# Shaping a nanobody against the ribonuclease VapC

We started with a 114-residue nanobody that had no confidently predicted way of sitting on its target, the ribonuclease VapC from Brevundimonas. Every structure and every verdict on binding here was computed, and none was measured.

Target sequence: MKWLLDTNAFSEPGRARPDAGFADWFERTDEADMVLSVVTIGEMDRGLALMAEGARKIRLEAINRGALQAFDGHILPIDLRTARLWGDLSARLKADGLNFGVPDEMIAATALQHGLTVVSRDRRPFDASGCRVLSPWSE

Starting nanobody: QVQLQESGGGLVQAGGSLRLSCAASGSISRFAVRGWYRQAPGKQREFVAISADGFDKYAGSVKGRFTISRDNAKNTVYLQMNSLEPEDTAVYYCNVATFIHEYWGQGTQVTVSA

Predicted complex (target, then binder):
């Protein structure tokens, strides 16, 4: 397991023109090395709950369910160690005048806990948190 | 790159049956959701059926009459359509969607005459 995918890596699958750099990386990378945070699952579920009923919502629900099954054993929880790492990280960021919000900081803490590289379009929260970051987006 | 080709459409009388097929070329991610949508003239494209690993869902208007299935070895998804009604007349589109990509077929016409 090598790659912790941030929530924004889960851009809408219905995009007419997905980013070529990310798409190329995703297709060449072993899916078995990809992991998610439970935070990402929660953010996806929240986004779905806010959507109007319709074909798009149904499609995205199926994608989320498929992801849960495909990532079985590769969805990392927030546990006591994660929470303690986050507490230290949040205080350090605050001392530097930074605040990226609990979801991004929890994802960063998860990456630090497990020695993972964060895959994110917006690398700033993760760089500032001391994570290794890969941003394959071409723009 | 994935290309989708629908087949099995045609003209059928009300009460009849058709089986649609959608063959995919290229490698499809294990994360992919496969589905069928339809668009009648002057209407928006609407959901018909989708299948993901361990999860099938149908539009209320087709539930009990239509069955989605898939053959992963042939990289193909099917839509068995029974008890067809004139209101089922539409172009039927195959869809494959992942977190990153979405692919559509060119569509196959289904016409149900009274």
């Amino acid at each position: 397991m090598k790659w912790l995918l941030d929530t924004n890596a889960f851009s809408e699958p219905g995009r007419a023109r997905p980013d070529a750099g990310f798409a190329d990386w995703f297709e060449r990378t072993d899916e078995a090395d990809m992991v998610l945070s439970v935070v990402t699952i929660g953010e996806m579920d929240r986004g779905l709950a806010l959507m109007a009923e319709g074909a798009r919502k149904i499609r995205l629900e199926a994608i989320n369910r498929g992801a849960l099954q495909a990532f079985d054993g590769h969805i990392l929880p927030i546990d006591l160690r994660t929470a303690r790492l986050w507490g230290d990280l949040s205080a350090r960021l605050k001392a530097d005048g930074l605040n990226f919000g609990v979801p991004d900081e929890m994802i960063a803490a998860t990456a630090l806990q497990h020695g993972l590289t964060v895959v994110s379009r917006d690398r700033r929260p993760f760089d500032a948190s001391g994570c290794r970051v890969l941003s394959p987006w071409s723009e | 790159q994935v290309q989708l080709q629908e087949s099995g459409g045609g003209l059928v009388q009300a009460g009849g049956s058709l089986r649609l097929s959608c063959a995919a070329s290229g490698s499809i991610s294990r994360f992919a959701v496969r589905g069928w949508y339809r668009q009648a003239p002057g209407k928006q494209r609407e959901f018909v059926a989708i299948s993901a690993d361990g999860f099938d869902k149908y539009a209320g208007s087709v539930k009990g009459r239509f069955t989605i299935s898939r053959d992963n070895a042939k990289n193909t998804v099917y839509l068995q359509m029974n008890s067809l009604e004139p209101e089922d007349t539409a172009v039927y589109y195959c869809n494959v969607a992942t977190f990153i990509h979405e692919y559509w077929g060119q569509g196959t016409q289904v016409t149900v005459s009274a």

Numbering runs sequentially along each chain and follows no antibody scheme. Edited residues always belong to the nanobody, and the residues they touch belong to the target. Each mutant was built on the best design so far, the reference, and compared with it.

## The three binding loops

The first mutant changed Gly54 to Val in CDR2, where there were no reliable contacts yet. It was computed to be unfavorable. The nanobody still found no dependable position, leaving no structural explanation.

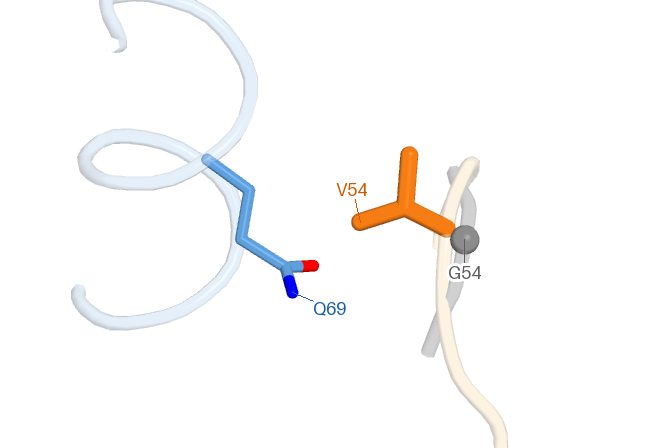
Gly54 to Val near target Gln69, with the old binder laid onto the new pose, the old side chain gray, the new one orange and target residues blue. Dashes in these pictures mark polar contacts in a single prediction; the discussion ignores those that don't recur across predictions.

Next came an edit in each loop: Arg30 to Phe, Phe55 to Leu and Ile100 to Gly, none with a known partner. This too was computed to be unfavorable, and the placement stayed uncertain.

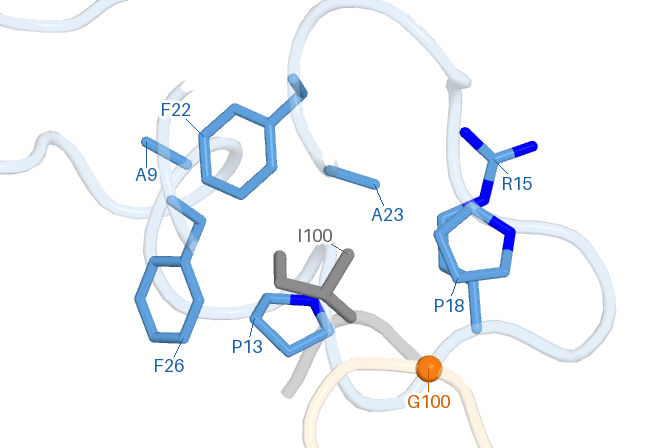
Ile100 to Gly, with target Pro18, Phe22, Ala23 and Phe26.

We then had Phe31 to Ala, Asp53 to Tyr and Glu102 to Tyr, again without established contacts. The computed effect was unfavorable. No trustworthy pose emerged, so the starting design remained the reference.

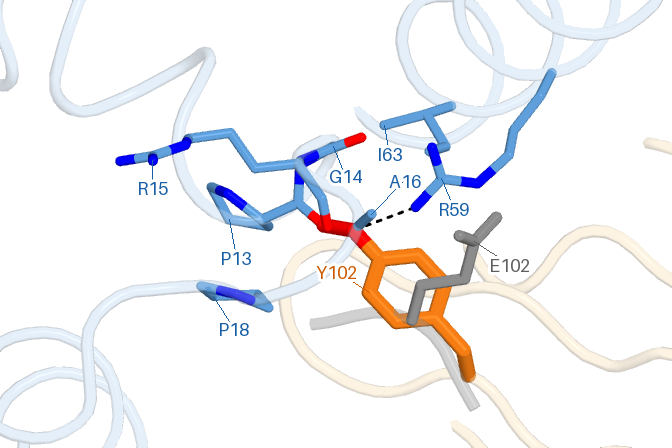
Glu102 to Tyr, with target Gly14, Arg15 and Arg59.

Another mutant of that unplaced design combined Gly54 to Asp, Phe55 to Tyr and Phe99 to Leu. It was computed to be favorable and became the reference. Now there was an interface to read. In CDR3, Leu99 nestled against target Phe10, Pro13, Met44, Ile63 and Ala67, while in CDR2, Tyr55 rested on Ala62 and Asp54 grazed Gln69. Leucine plausibly suited that hydrophobic patch, but we could not divide the credit among the edits.

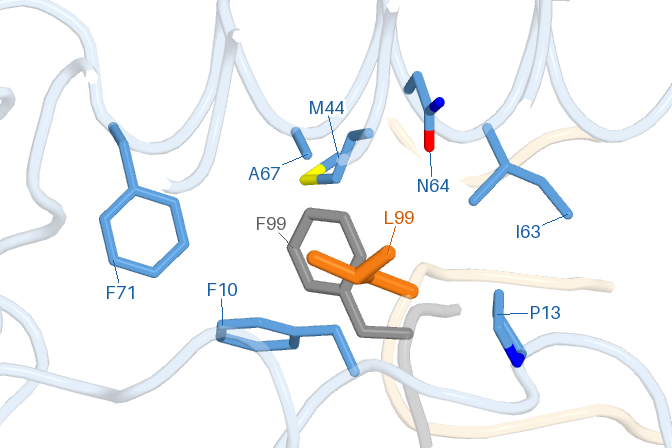
Phe99 to Leu, with target Phe10, Pro13, Met44, Ile63 and Ala67.

## CDR3 and the CDR2 turn

Consider three neighbors edited together: Ala97 to Leu, Thr98 to Ser and Leu99 to Phe. The alanine had touched target Ile63, the threonine had brushed Pro13, Gly14 and Ile63, and the leucine had occupied the patch just described. The combination was computed to be unfavorable. Leu97 reached Arg59, but Ser98 held no steady contact, and Phe99 traded Met44, Ile63 and Ala67 for Phe22 and Phe26. The added bulk may have reseated the loop.

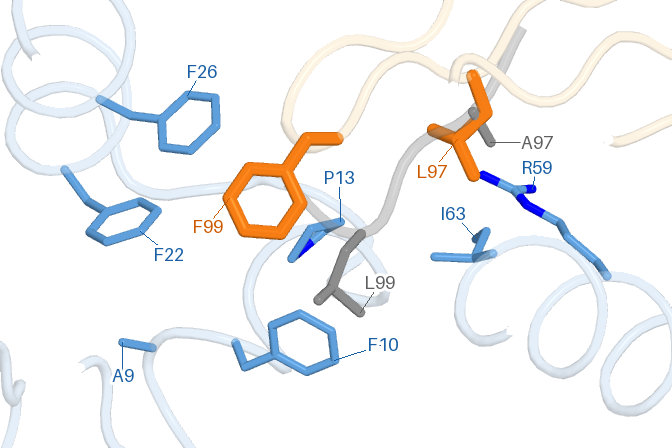
Leu99 to Phe and Ala97 to Leu, with target Phe10, Phe22, Phe26, Arg59 and Ile63.

Glu102 to Asp shortened a CDR3 side chain that lay against target Gly14 and formed a salt bridge with Arg59. The edit was computed to be favorable, and we carried it forward. The salt bridge survived, and the nanobody's Asn95 gained a hydrogen bond to the same arginine, although Leu99 left Pro13. The shorter acid may have held Arg59 where both partners could reach it.

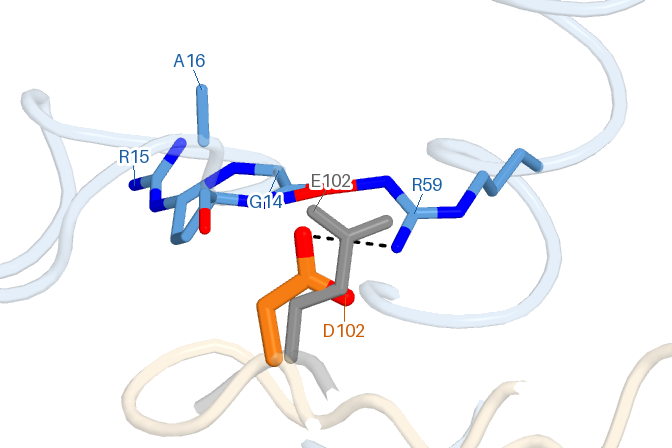
Glu102 to Asp, with target Gly14 and Arg59.

In CDR2, Asp53 to Gly removed a side chain that only skimmed target Gln69. Here the computed result was unfavorable. The nanobody's Ser29 and Arg30 gained hydrogen bonds to target Glu31, but its Phe31 came off Gly66 and Gln69, and its framework Phe47 lost target Ala55. A more flexible turn perhaps disturbed packing elsewhere.

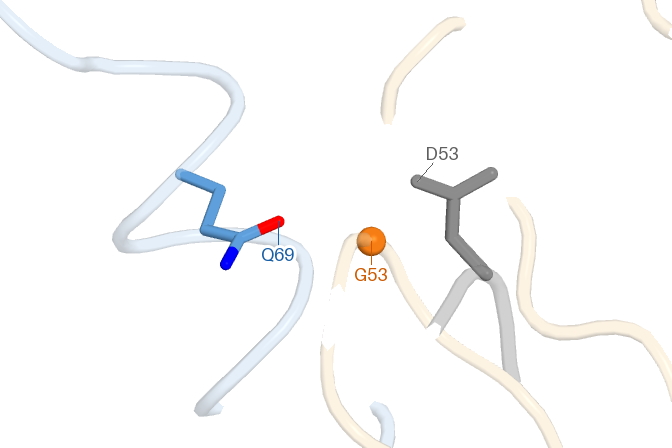
Asp53 to Gly, with target Gln69.

What about Ala97 to Leu alone, at its contact with target Ile63? That was computed to be unfavorable. Leucine added Arg59, and CDR1 gained polar contacts, but the nanobody's Phe31 lost Gln69, Phe47 lost Ala55 and Leu99 lost Met44. With these neighbors, the larger side chain seemed to cost more than it supplied.

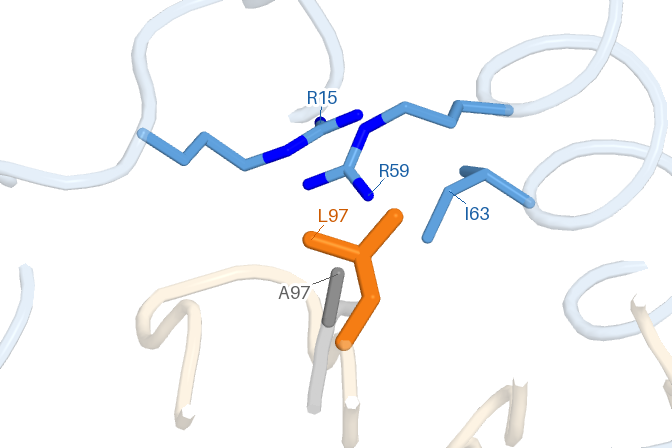
Ala97 to Leu, with target Arg59 and Ile63.

Ile100 to Val trimmed a carbon from a CDR3 residue lying on target Phe10, Phe22, Ala23 and Phe26. This was computed to be strongly unfavorable. Valine no longer reached Phe10, and the nanobody's Phe31 and Phe47 also lost packing, despite CDR1 gains at target Glu31. Isoleucine's extra length apparently mattered on this aromatic surface.

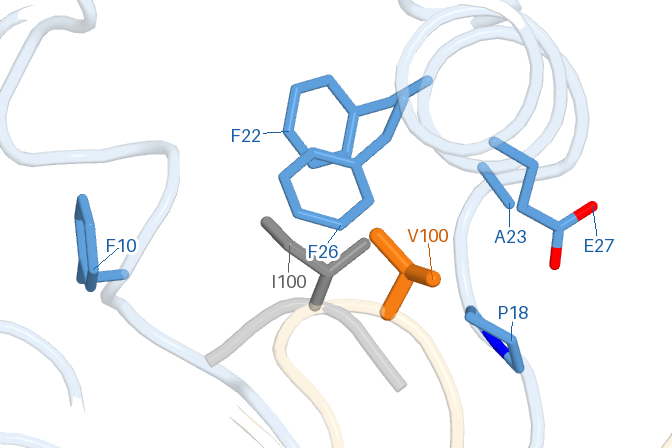
Ile100 to Val, with target Phe10, Phe22, Ala23 and Phe26.

## CDR1 and the CDR3 tip

Phe31 to Gln replaced a CDR1 ring that lay along a target helix at Gly66, Gln69 and Ala70. The mutant was computed to be unfavorable. Glutamine touched the same residues, so the contacts did not explain the difference, though an amide may suit that largely nonpolar spot less well.

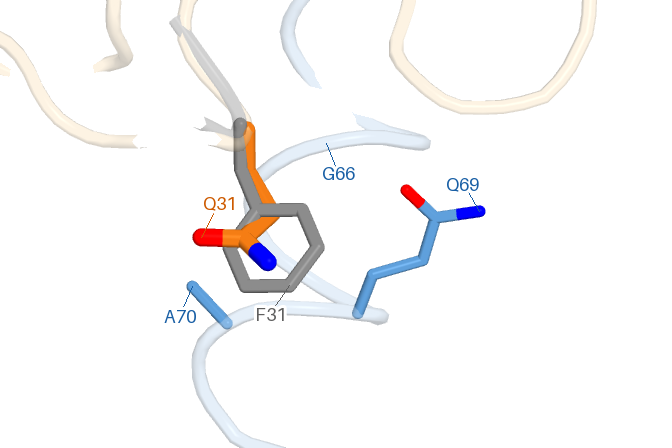
Phe31 to Gln, with target Gly66, Gln69 and Ala70.

Next were Lys57 to Trp, Leu99 to Met and Asp102 to Lys. The lysine had leaned on target Ile58, the leucine on Phe10, Met44, Ile63 and Ala67, and the aspartate had paired with Arg59. Together they were computed to be strongly unfavorable, and the pose became unreliable. A positive charge facing Arg59 was the obvious suspect, though it was not tested alone.

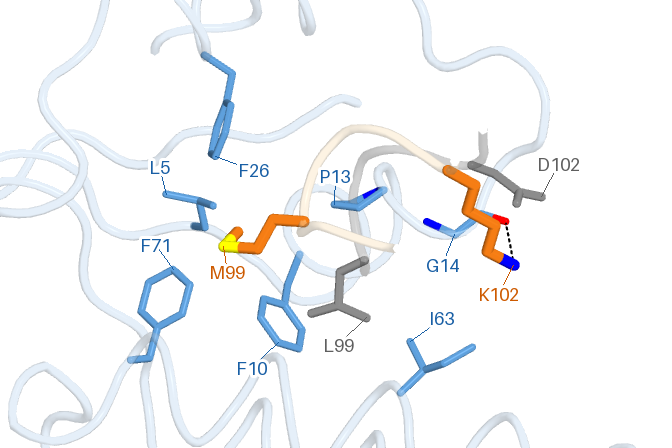
Leu99 to Met and Asp102 to Lys, with target Phe10, Pro13, Gly14 and Ile63.

Another mutant joined Phe31 to Val, Ala97 to Leu and His101 to Tyr. The phenylalanine had covered target Gly66, Gln69 and Ala70, the alanine had met Ile63, and the histidine had lightly touched Pro18, Ala23 and Phe26. This set was computed to be favorable and became the reference. Val31 settled against Ala67 and Phe71, Leu97 spanned Pro13, Arg59 and Ile63, and Tyr101 lay on Pro18 and hydrogen-bonded to Glu27. The nanobody's Ile50 gained packing while Leu99 gave some up. Since Leu97 alone had been unfavorable, its companions either accommodated it or outweighed its cost.

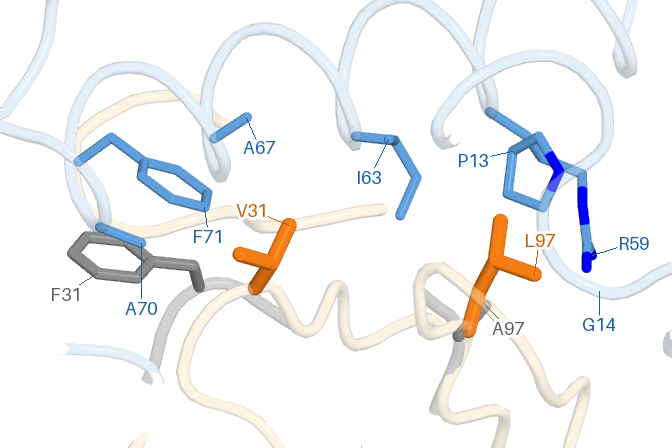
Phe31 to Val and Ala97 to Leu, with target Pro13, Arg59, Ile63, Ala67 and Phe71, and the old binder laid onto the new pose.

Then came Arg30 to His, Leu99 to Tyr and Tyr101 to Trp. The arginine had hydrogen-bonded to the backbone of target Ala70, the leucine now sat on Phe10 and Phe26, and the tyrosine held Pro18 and Glu27. The computed effect was strongly unfavorable, and no reliable placement remained. Larger rings may have crowded the CDR3 tip.

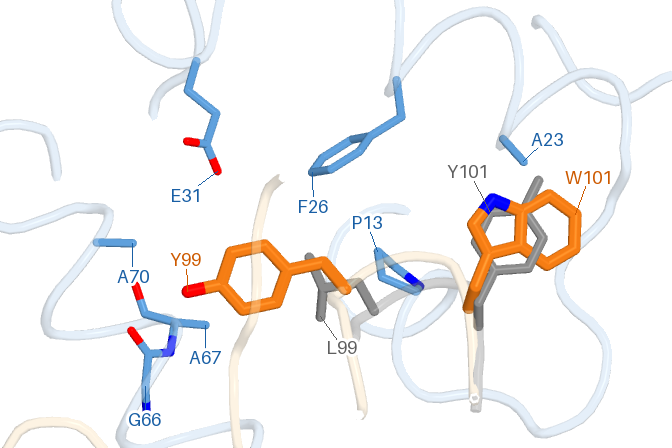
Leu99 to Tyr and Tyr101 to Trp, with target Pro13, Ala23, Phe26 and Ala67.

Ser29 to Arg, Tyr55 to Met and Ile100 to Val also came together. The serine had hydrogen-bonded to target Glu31, and the tyrosine to Glu61 while packing there and on Ala62 and Arg65. The isoleucine had covered Pro18, Phe22, Ala23 and Phe26, with a backbone hydrogen bond to Gly14. The mutant was computed to be strongly unfavorable. The pose shifted, and although Arg29 formed a salt bridge with Glu31, Met55 lacked the bond to Glu61 and Val100 lost Pro18 and Gly14. The new charge pair apparently could not repay those losses.

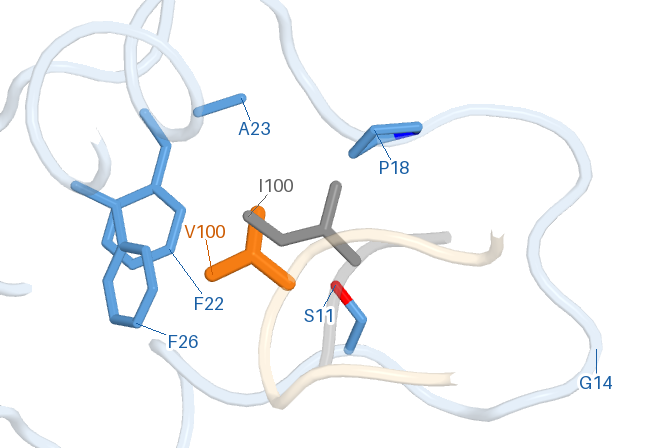
Ile100 to Val, with target Ser11, Gly14, Pro18, Phe22 and Phe26.

We next saw Lys57 to Arg, Leu99 to Phe and Ile100 to Val. The lysine had touched target Ile58, the leucine Phe10 and Phe26, and the isoleucine the surface from Gly14 to Phe26. Their computed effect was strongly unfavorable. Arg57 gained a salt bridge with Glu61 and Phe99 spread onto Ala9, Pro13 and Phe22, yet Val100 again lost Pro18 and Gly14. More contacts nearby did not seem to replace the isoleucine.

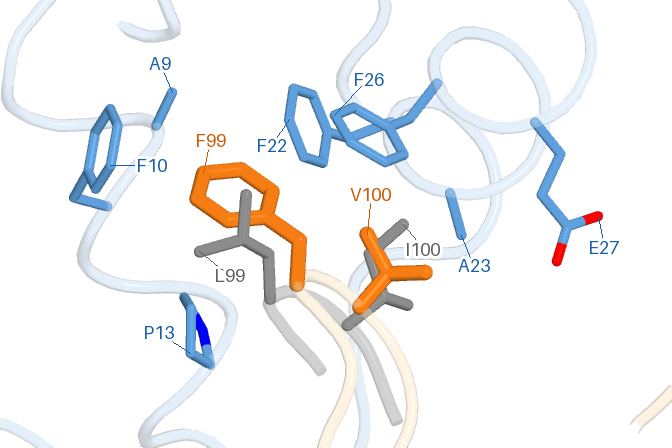
Leu99 to Phe and Ile100 to Val, with target Phe10, Pro13, Phe22 and Phe26.

## Lightly contacting positions in CDR3 and CDR2

Thr98 to Ser removed a methyl group from a residue that merely brushed target Pro13, Gly14 and Ile63. It was computed to be unfavorable. The nanobody's Ile100 lost its backbone bond to Gly14, and Asp102 its packing there. Threonine's branch may have helped shape the loop.

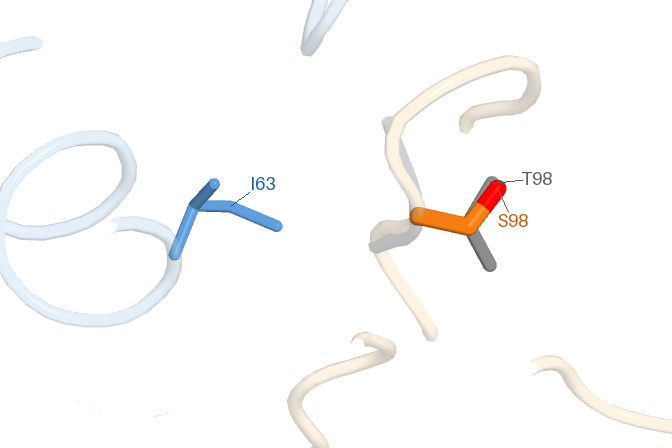
Thr98 to Ser, with target Ile63.

Asp53 to Gly returned, with the aspartate now packed against target Gln69. In this setting it was computed to be favorable, and it joined the reference. Gly53 only grazed Gln69, while the nanobody's Asp54 now hydrogen-bonded to that residue through its backbone. Ile50 moved from Arg59 to Ile58, and Leu99 regained Ile63. Glycine's flexibility probably let the turn resettle, which helped with these neighbors but had not with the earlier ones.

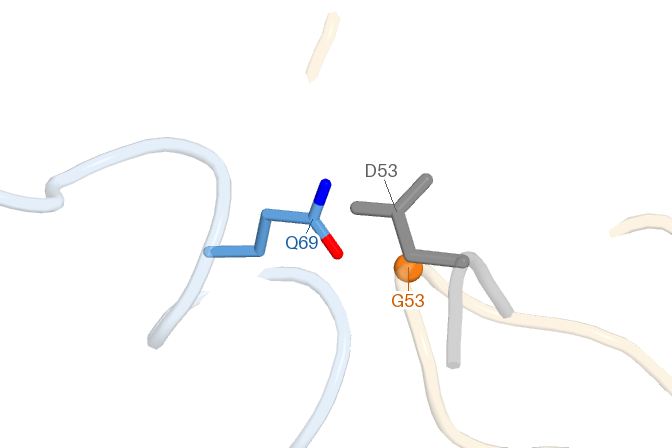
Asp53 to Gly, with target Gln69.

On that background, Thr98 to Ser again altered a residue in light contact with target Pro13, Gly14 and Ile63. The computed outcome was unfavorable. Serine kept those touches, but Tyr55 lost its bond to Glu61, Tyr101 its bond to Glu27, and Leu99 its contact with Ile63. Once more, threonine seemed to support other contacts indirectly.

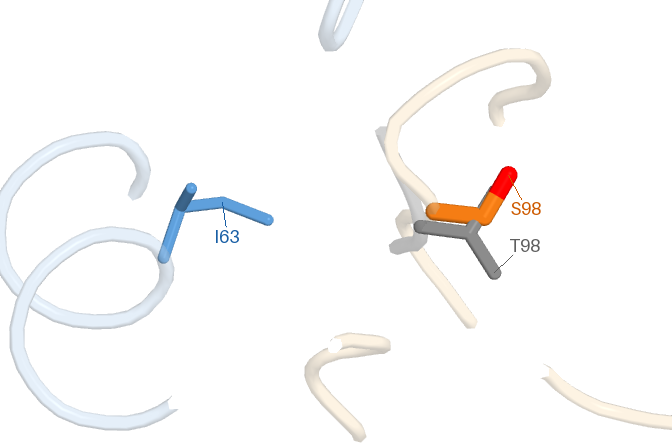
Thr98 to Ser, with target Ile63.

## The whole interface

The best design was therefore the reference carrying Gly53, along with Val31, Asp54, Tyr55, Leu97, Leu99, Tyr101 and Asp102. It was computed to be far more favorable than the start, with a confidently predicted interface.

Its sequence: QVQLQESGGGLVQAGGSLRLSCAASGSISRVAVRGWYRQAPGKQREFVAISAGDYDKYAGSVKGRFTISRDNAKNTVYLQMNSLEPEDTAVYYCNVLTLIYDYWGQGTQVTVSA

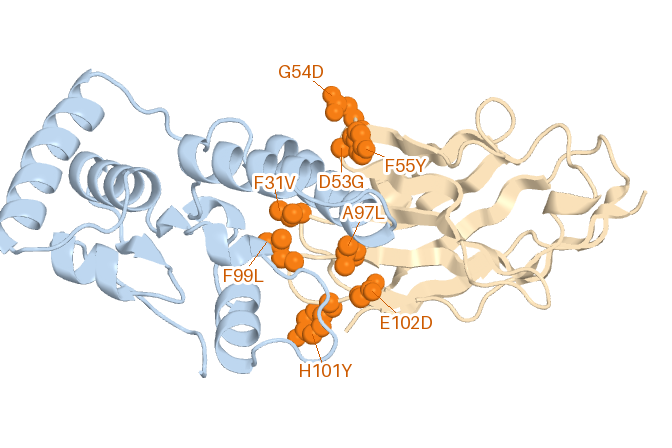
The whole final complex, with the target pale blue, the binder pale orange and side chains that differ from the start as orange spheres.

The predictions favored an aliphatic CDR3 core: Leu97 and Leu99 against target Ile63 and its hydrophobic surroundings, and above all Ile100 on Pro18, Phe22, Ala23 and Phe26, with Thr98 in support. Beside that core, they favored a short acid at nanobody position 102, joining Asn95 and framework Tyr37 around target Arg59.

At the edges, the favored design placed Tyr55 and Tyr101 where they could both pack and hydrogen-bond, to target Glu61 and Glu27 respectively, and set nonpolar Val31 against Ala67 and Phe71. These residues arrived in groups, so their individual worth remained uncertain, while Gly53, and possibly Leu97, depended on their neighbors.

The predictions argued against shortening Ile100 or Thr98 and against glutamine at nanobody position 31. Less directly, they also argued against a ring at position 99 and a positive charge facing target Arg59.